# Designing a minibinder for a Paraglaciecola DUF2059 protein

The binder covers a long, methionine-rich helical surface of a DUF2059 domain-containing protein from unclassified Paraglaciecola, with an acidic loop at one end. All structures here are computed rather than measured, and each outcome comes from comparing how the predicted interfaces score.

Target sequence: MKKVMLGLMLLTCSLASQAQPAKEDSVKELMNISGAEQMGTMMMNQMIPALKQAIPEASEEFWQDVMVSMDMKDLMNNIIPVYQKNLSEVDIQAILAFYKTPSGQKLLASQPAIMQESMQIGQQWGQRVFQEVMQKHAKLKAEKAN

Starting binder, with two helices: EEEEEEEETKEERNERMMQLAQVQLSEQIQEIRKYRKKLKKRGDPNSLDKLIAAALRLIARFFSLFIKFFFFL

Folding the sequences together gives this model.
């Protein structure tokens, strides 16, 4: 009975068309295609000297401890399980295949511009909405006081 | 000869992102400098600990921005 149940479980898993968990190397390739590790490292190397100048009271030992702890590769490695939890290997390979196309490369290259311009539009839109709502609120308040 | 429709290159993308990040960093550093001056004028006995906490919060904020960048796609 136990051997038959184990065989049925193995057969059932095969027939269920296993969604393979995302491979660590596949997730690393996906994360590398964005260049975020390199950019994060570059910003870190600018941030620490600026903070040292802004806070001369902090010891050199403190900044060395911060620099050792700010390992961008370690941060990326801690994110890998998050991808594996949410995406299968088939999903990662489909996304990688897209990013390797000309349109995928264009999207990656366009992200900073799209983000910056969209944020500016959102800020302007929010300011207009705030002003309009505040005008309507002030008008309504004045009408109720009458 | 003139590439009017060349809107973005890989190099231009990286440069624009670096410029945006540097502006944000510079603004946050200036806020720390202002905070430091305020703490010194008050003679705050915990000024070093407060400045260290502010620096660590700035660092954490920048890491959060890089994580959000990964998910913009």
């Amino acid at each position: 009975m136990k051997k038959v149940m184990l065989g049925l479980m193995l057969l059932t898993c095969s027939l269920a068309s296993q969604a393979q968990p995302a491979k660590e190397d596949s997730v690393k390739e996906l994360m590398n295609i964005s260049g975020a590790e390199q950019m994060g490292t570059m910003m870190m190397n600018q941030m620490i000297p600026a903070l040292k100048q802004a806070i001369p009271e902090a010891s050199e030992e403190f900044w060395q401890d911060v620099m050792v702890s700010m390992d961008m590769k370690d941060l990326m490695n801690n994110i890998i399980p998050v991808y594996q939890k949410n995406l299968s290997e088939v999903d990662i390979q489909a996304i990688l295949a897209f990013y390797k196309t000309p349109s995928g490369q264009k999207l990656l290259a366009s992200q900073p511009a799209i983000m910056q311009e969209s944020m500016q539009i959102g800020q302007q839109w929010g300011q207009r909405v705030f002003q309009e709502v505040m005008q309507k609120h002030a008008k309504l308040k004045a009408e109720k006081a009458n | 000869e003139e590439e009017e429709e060349e809107e973005e290159t890989k190099e231009e993308r990286n440069e624009r992102m670096m410029q945006l990040a540097q502006v944000q960093l510079s603004e946050q550093i200036q806020e720390i400098r202002k905070y430091r001056k305020k703490l010194k004028k008050r003679g705050d006995p915990n000024s070093l600990d407060k400045l260290i906490a502010a620096a660590l919060r700035l660092i954490a904020r920048f890491f959060s921005l890089f994580i959000k960048f990964f998910f913009f796609l």

Each mutant is made from and compared with the reference, the best design so far, initially the starting binder. Substitutions always refer to binder residues.

## 1. F66Y+F70A

In the binder's second helix, F66 rests on target M39 and G40, and F70 on target M31, S34 and A36. The mutant scores about level with the reference, which stays. Y66 hydrogen-bonds to the target's A36 backbone, while A70 touches only A36, so gain and loss may cancel.

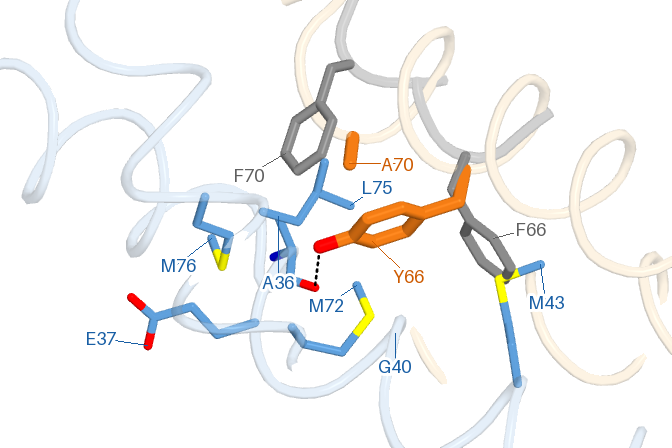
F66Y+F70A near target A36, G40 and M72, with old side chains gray, new ones orange and target residues blue. The close-ups each come from a single predicted structure, whose polar contacts are dashed; some don't hold up in repeat predictions, and the text doesn't count them.

## 2. E7L+R36F+F63L

Binder E7 has no steady partner, R36 forms a salt bridge with target E57, and F63 lies against target M70, M72 and L75. This mutant scores below the reference. It cannot be placed reliably, so blaming the lost charge or aromatic ring is conjecture.

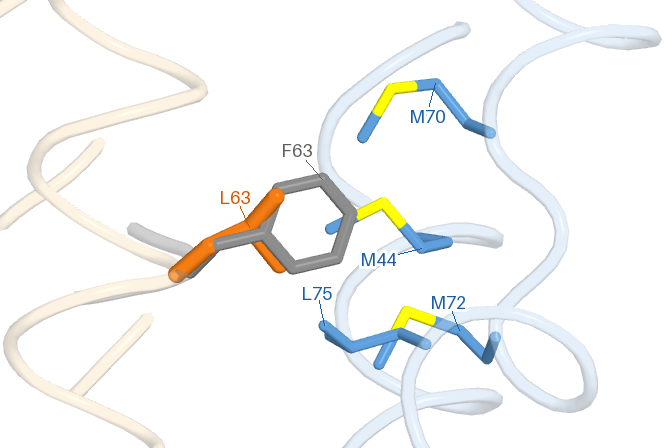
F63L beside target M70, M72 and L75.

## 3. R13I+F66Y

First-helix R13 hydrogen-bonds to the target's L108 backbone and touches A109 and P112, while binder F66 meets target M39 and G40. The result is roughly a tie, and the reference stands. I13 keeps only target A109, and Y66 again bonds to target A36, perhaps trading one hydrogen bond for another.

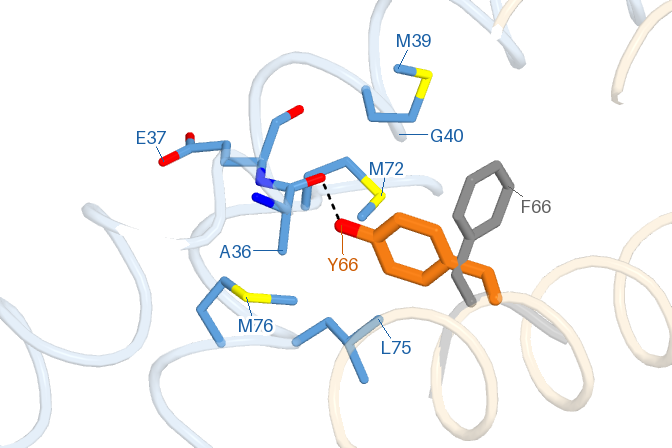
F66Y among target A36, G40 and M76.

## 4. R33M+A55V

Binder R33 touches target A54, and second-helix A55 touches target L51. The pair scores below the reference. M33 keeps its partner and V55 adds target I55 and W63, but binder L25, L48 and L58 lose contacts. The branched valine may wedge the surfaces apart.

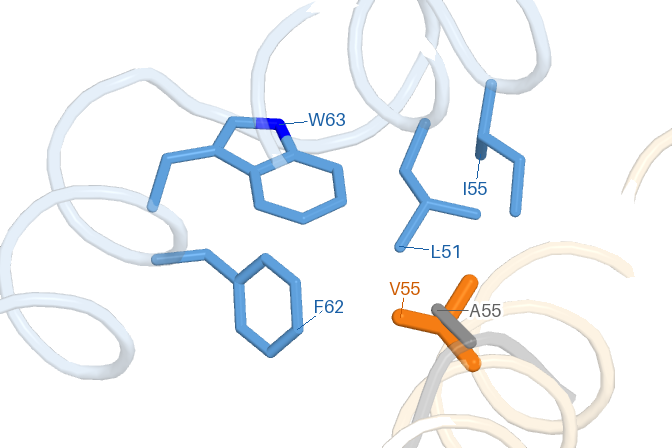
A55V facing target L51, I55 and W63.

## 5. R16K+I59Y

Binder R16 grazes target A113, while I59 nestles among target M47, L51 and M70. The mutant falls below the reference. No dependable placement emerges, though tyrosine may be too large and polar for this hydrophobic patch.

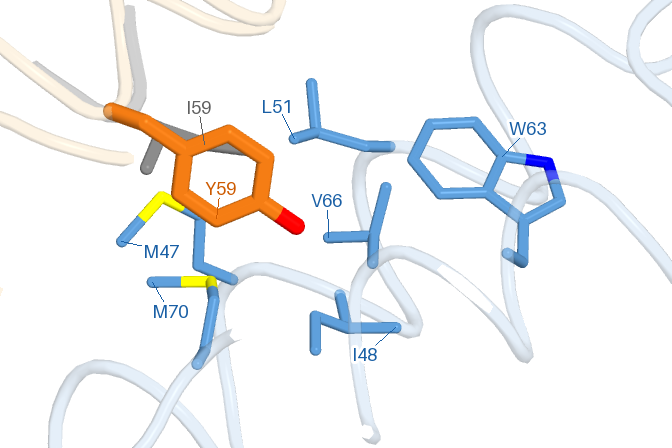
I59Y amid target M47, L51 and M70.

## 6. R16Q+I52E

Binder R16 only brushes target A113, and second-helix I52 leans on target F62. This mutant scores above the reference and replaces it. Q16 settles against target P112, and both E52 and binder L56 touch target F62. More polar or shorter side chains may suit these edge sites, but neither substitution is tested alone.

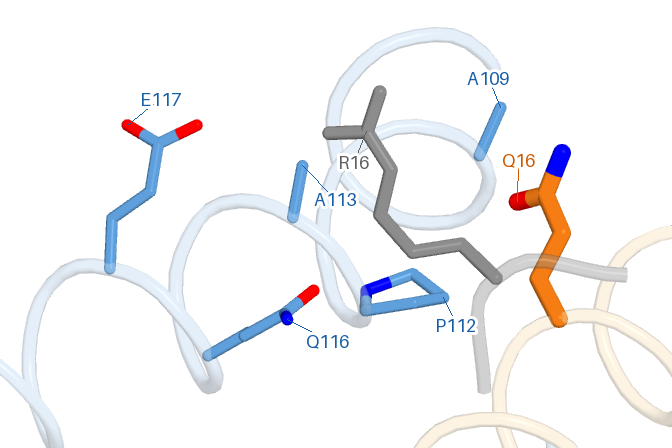
R16Q near target P112, A113 and Q116.

## 7. I32W+F66I

Binder I32 contacts target I55, and F66 now sits among target A36, M39, G40, M43 and M72. The mutant scores far below the reference. Its position on the target is uncertain; isoleucine could underfill the pocket, or tryptophan could crowd the target's loop.

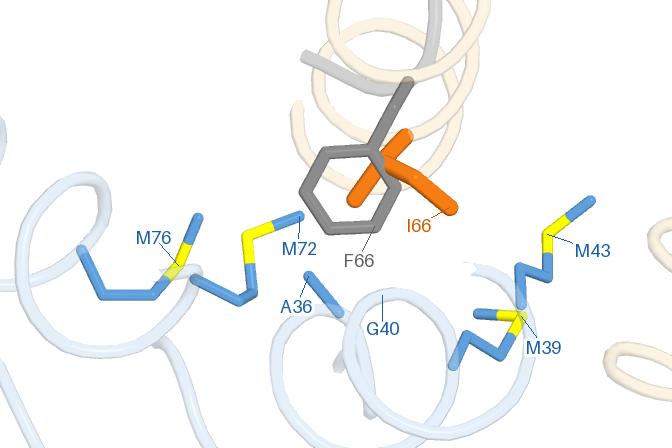
F66I surrounded by target M39, M43 and M72.

## 8. A21E+I59L

First-helix A21 faces target M43, and binder I59 touches target M47, L51 and M70. Together the substitutions score below the reference. Both keep their partners, and L59 adds target I48, so the contacts offer little explanation. Placing a charge against methionine may be costly.

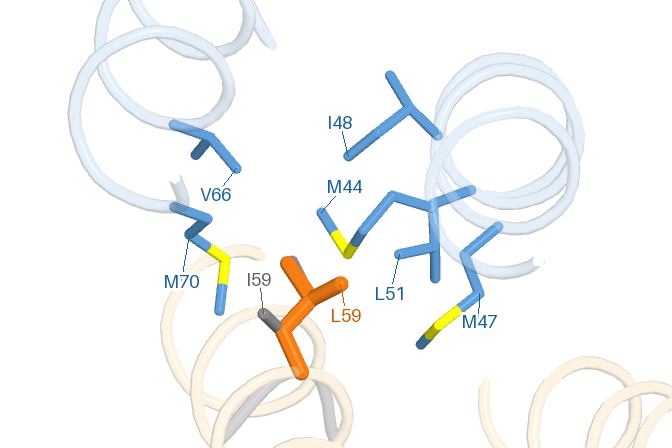
I59L with target M47, I48, L51 and M70.

## 9. E52K+A55L

Binder E52 lies on target F62, and A55 on target L51. The score drops below that of the reference. K52 keeps its partner and L55 adds target F62 and W63, yet binder L56, L58 and I59 lose contacts. As with valine, bulk at position 55 seems to displace its neighbours, though charge reversal may contribute.

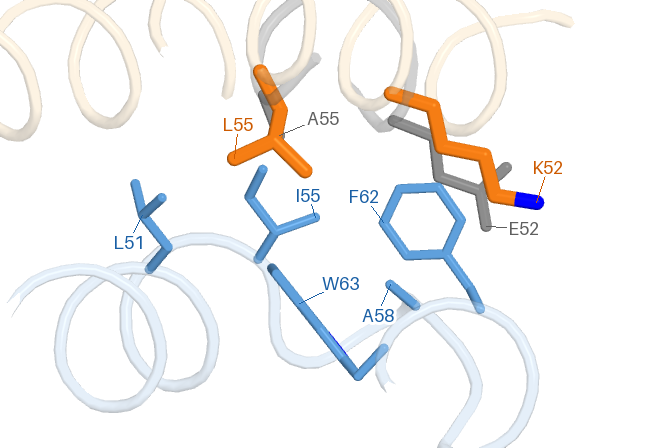
E52K+A55L beside target L51, F62 and W63.

## 10. N14I+L20I+F70A

Binder N14 touches target M39, L20 meets target M115 and Q116, and F70 covers target A36 and M39. Scoring above the reference, this mutant takes its place. I14 spans target G35, Q38 and M39, I20 contacts target P112 and Q116, and A70 retains target A36. Binder K10 also hydrogen-bonds to target N32. Broader nonpolar packing by I14 is one plausible contributor.

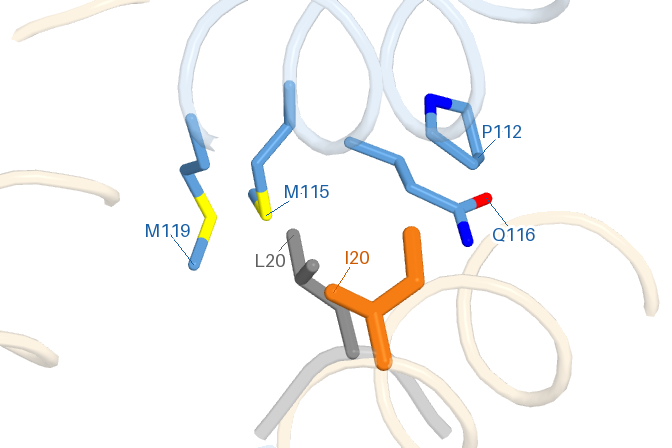
L20I near target P112, M115 and Q116.

## 11. M17D+L51E+E52L

Binder M17 lies between target M39, Q111, P112 and M115; binder L51 and E52 touch target I55 and F62, respectively. This combination lands far below the reference. L52 gains hydrophobic contacts, but D17 keeps only target M39 and P112, E51 approaches target E57, and binder R13 loses its bond to target L108. Charge repulsion and a partly buried carboxylate are likely penalties.

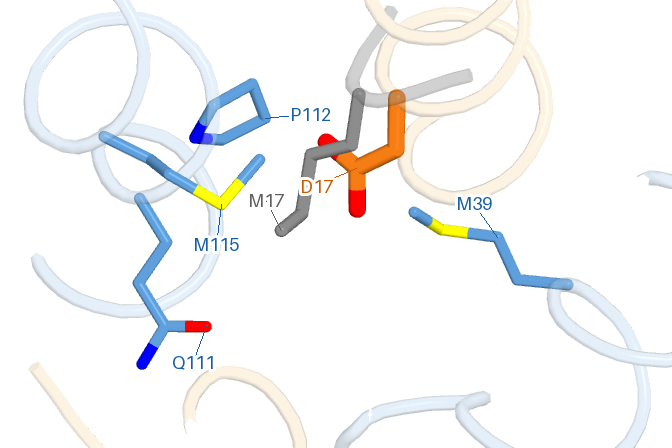
M17D between target M39, Q111, P112 and M115.

## 12. M17N+Q19K+V23P

Binder M17 touches target M39, Q111, P112 and M115, whereas Q19 and V23 lack lasting contacts. The mutant scores about even with the reference and is not kept. N17 retains target M39 and P112 and hydrogen-bonds to Q111; binder K19 and P23 remain unengaged. A neutral amide appears tolerable at position 17.

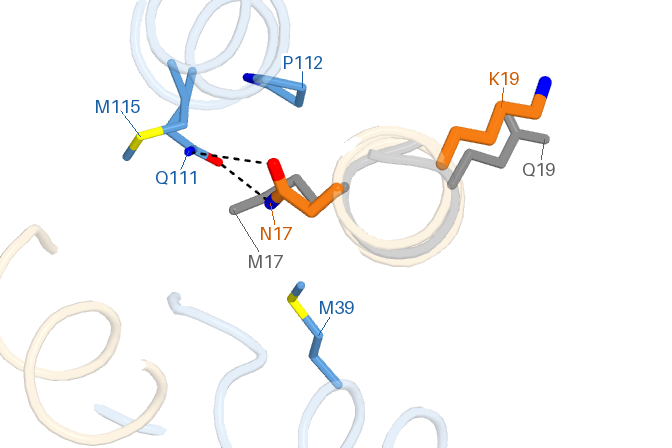
M17N+Q19K with target M39, Q111 and P112.

## 13. T9V+F62Y

First-helix T9 has no stable partner, and binder F62 rests on target M43 and M47. The pair scores above the reference and is carried forward. V9 reaches target A109, Y62 keeps both methionines, and binder K10 and R13 gain packing. Valine may extend the interface, although its share cannot be separated from tyrosine's.

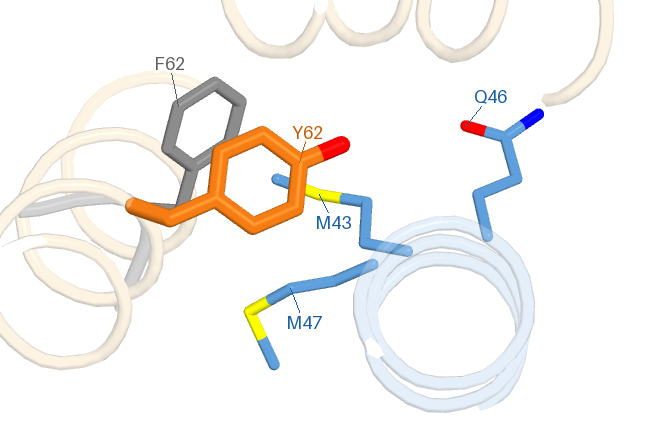
F62Y beside target M43, Q46 and M47.

## 14. L25N+L48K

Binder L25 lies across target Q46 and M47, and L48 touches target E57 and A58. This mutant comes in below the reference. N25 merely skims target M43, and K48 keeps only target E57. Losing a central hydrophobic side chain is the likelier cost.

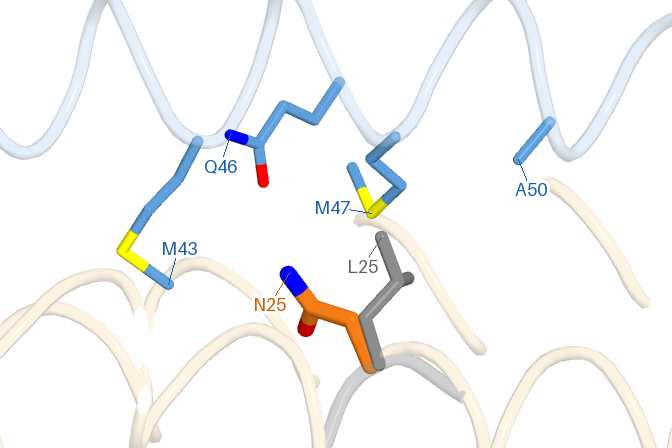
L25N near target M43, Q46 and M47.

## 15. M17N+L48K+F69L

Binder M17 contacts target M39, P112 and M115, L48 meets target E57 and A58, and F69 touches target M115. The mutant scores above the reference and succeeds it. N17 keeps target M39 and P112, L69 shifts to target M39, and K48 lies against target E57. Lysine may complement that acidic loop, though no salt bridge appears. M17N and L48K both featured in discarded mutants, so the accompanying substitutions seem to matter.

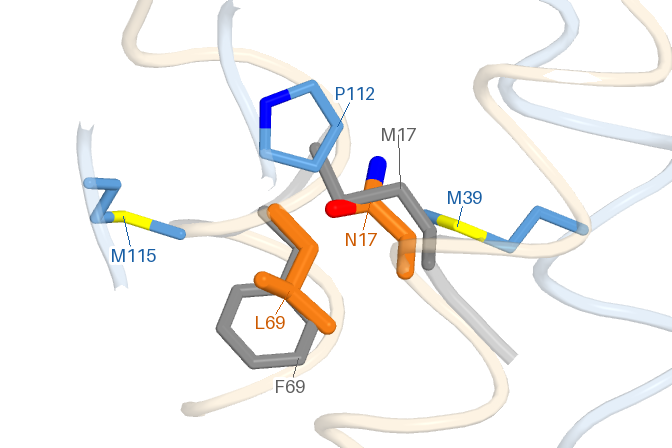
M17N+F69L around target M39, P112 and M115.

## 16. M18F+I20S+L73M

Binder M18 touches target M42 and M43, I20 meets target P112 and Q116, and terminal L73 contacts target Y99. The trio scores below the reference. F18 adds target Q46 and M73 keeps its partner, but S20 disengages, suggesting serine is too small and polar here.

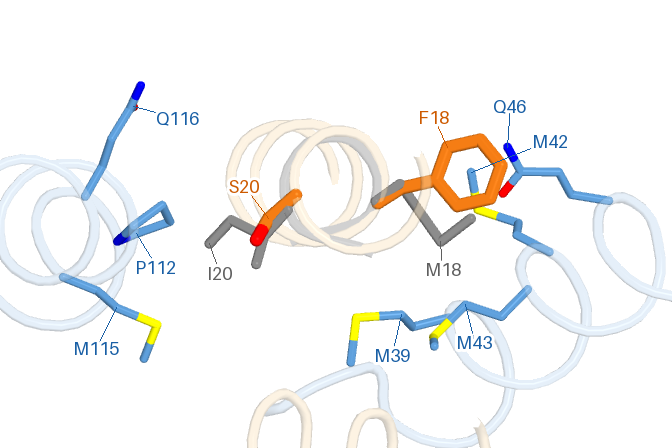
M18F+I20S near target M42, M43, P112 and Q116.

## The best design

Mutant 15 is best overall, scoring far above the start with a confidently predicted interface. It carries T9V+N14I+R16Q+M17N+L20I+L48K+I52E+F62Y+F69L+F70A.

Final sequence: EEEEEEEEVKEERIEQNMQIAQVQLSEQIQEIRKYRKKLKKRGDPNSKDKLEAAALRLIARYFSLFIKLAFFL

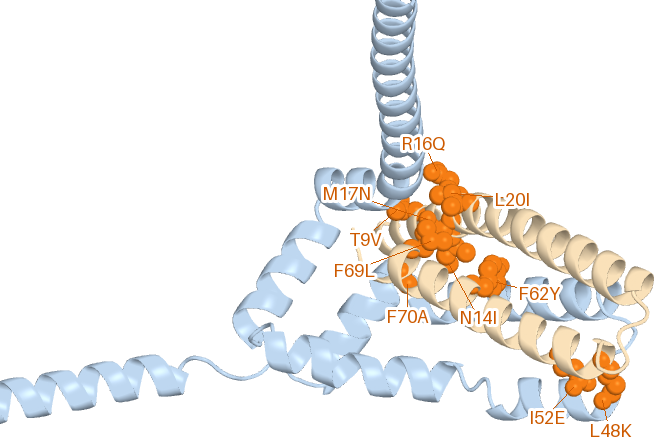
The final complex, with the target pale blue, the binder pale orange and substituted side chains as orange spheres.

## What this target wants

The predictions favor a hydrophobic core over the target's methionines: aliphatic side chains at binder positions 25, 58 and 59, and aromatic rings at 62, 63, 66 and 71. Position 55 appears best left small, and alanine suffices at 70. Branched nonpolar residues at 9, 14 and 20 provide packing along the first helix.

Around this core, the modelled polar anchors include binder R13 on the target's L108 backbone, binder Q22 and Y62 on target Q46, binder E52 on the target's S59 backbone, and binder R36 on target E57.

The predictions disfavor mutants with acids at binder positions 17, 21 or 51, extra bulk at 32, 55 or 59, small polar residues at 20 or 25, or no ring at 63 or 66. Because the substitutions come in groups, each preference remains an inference.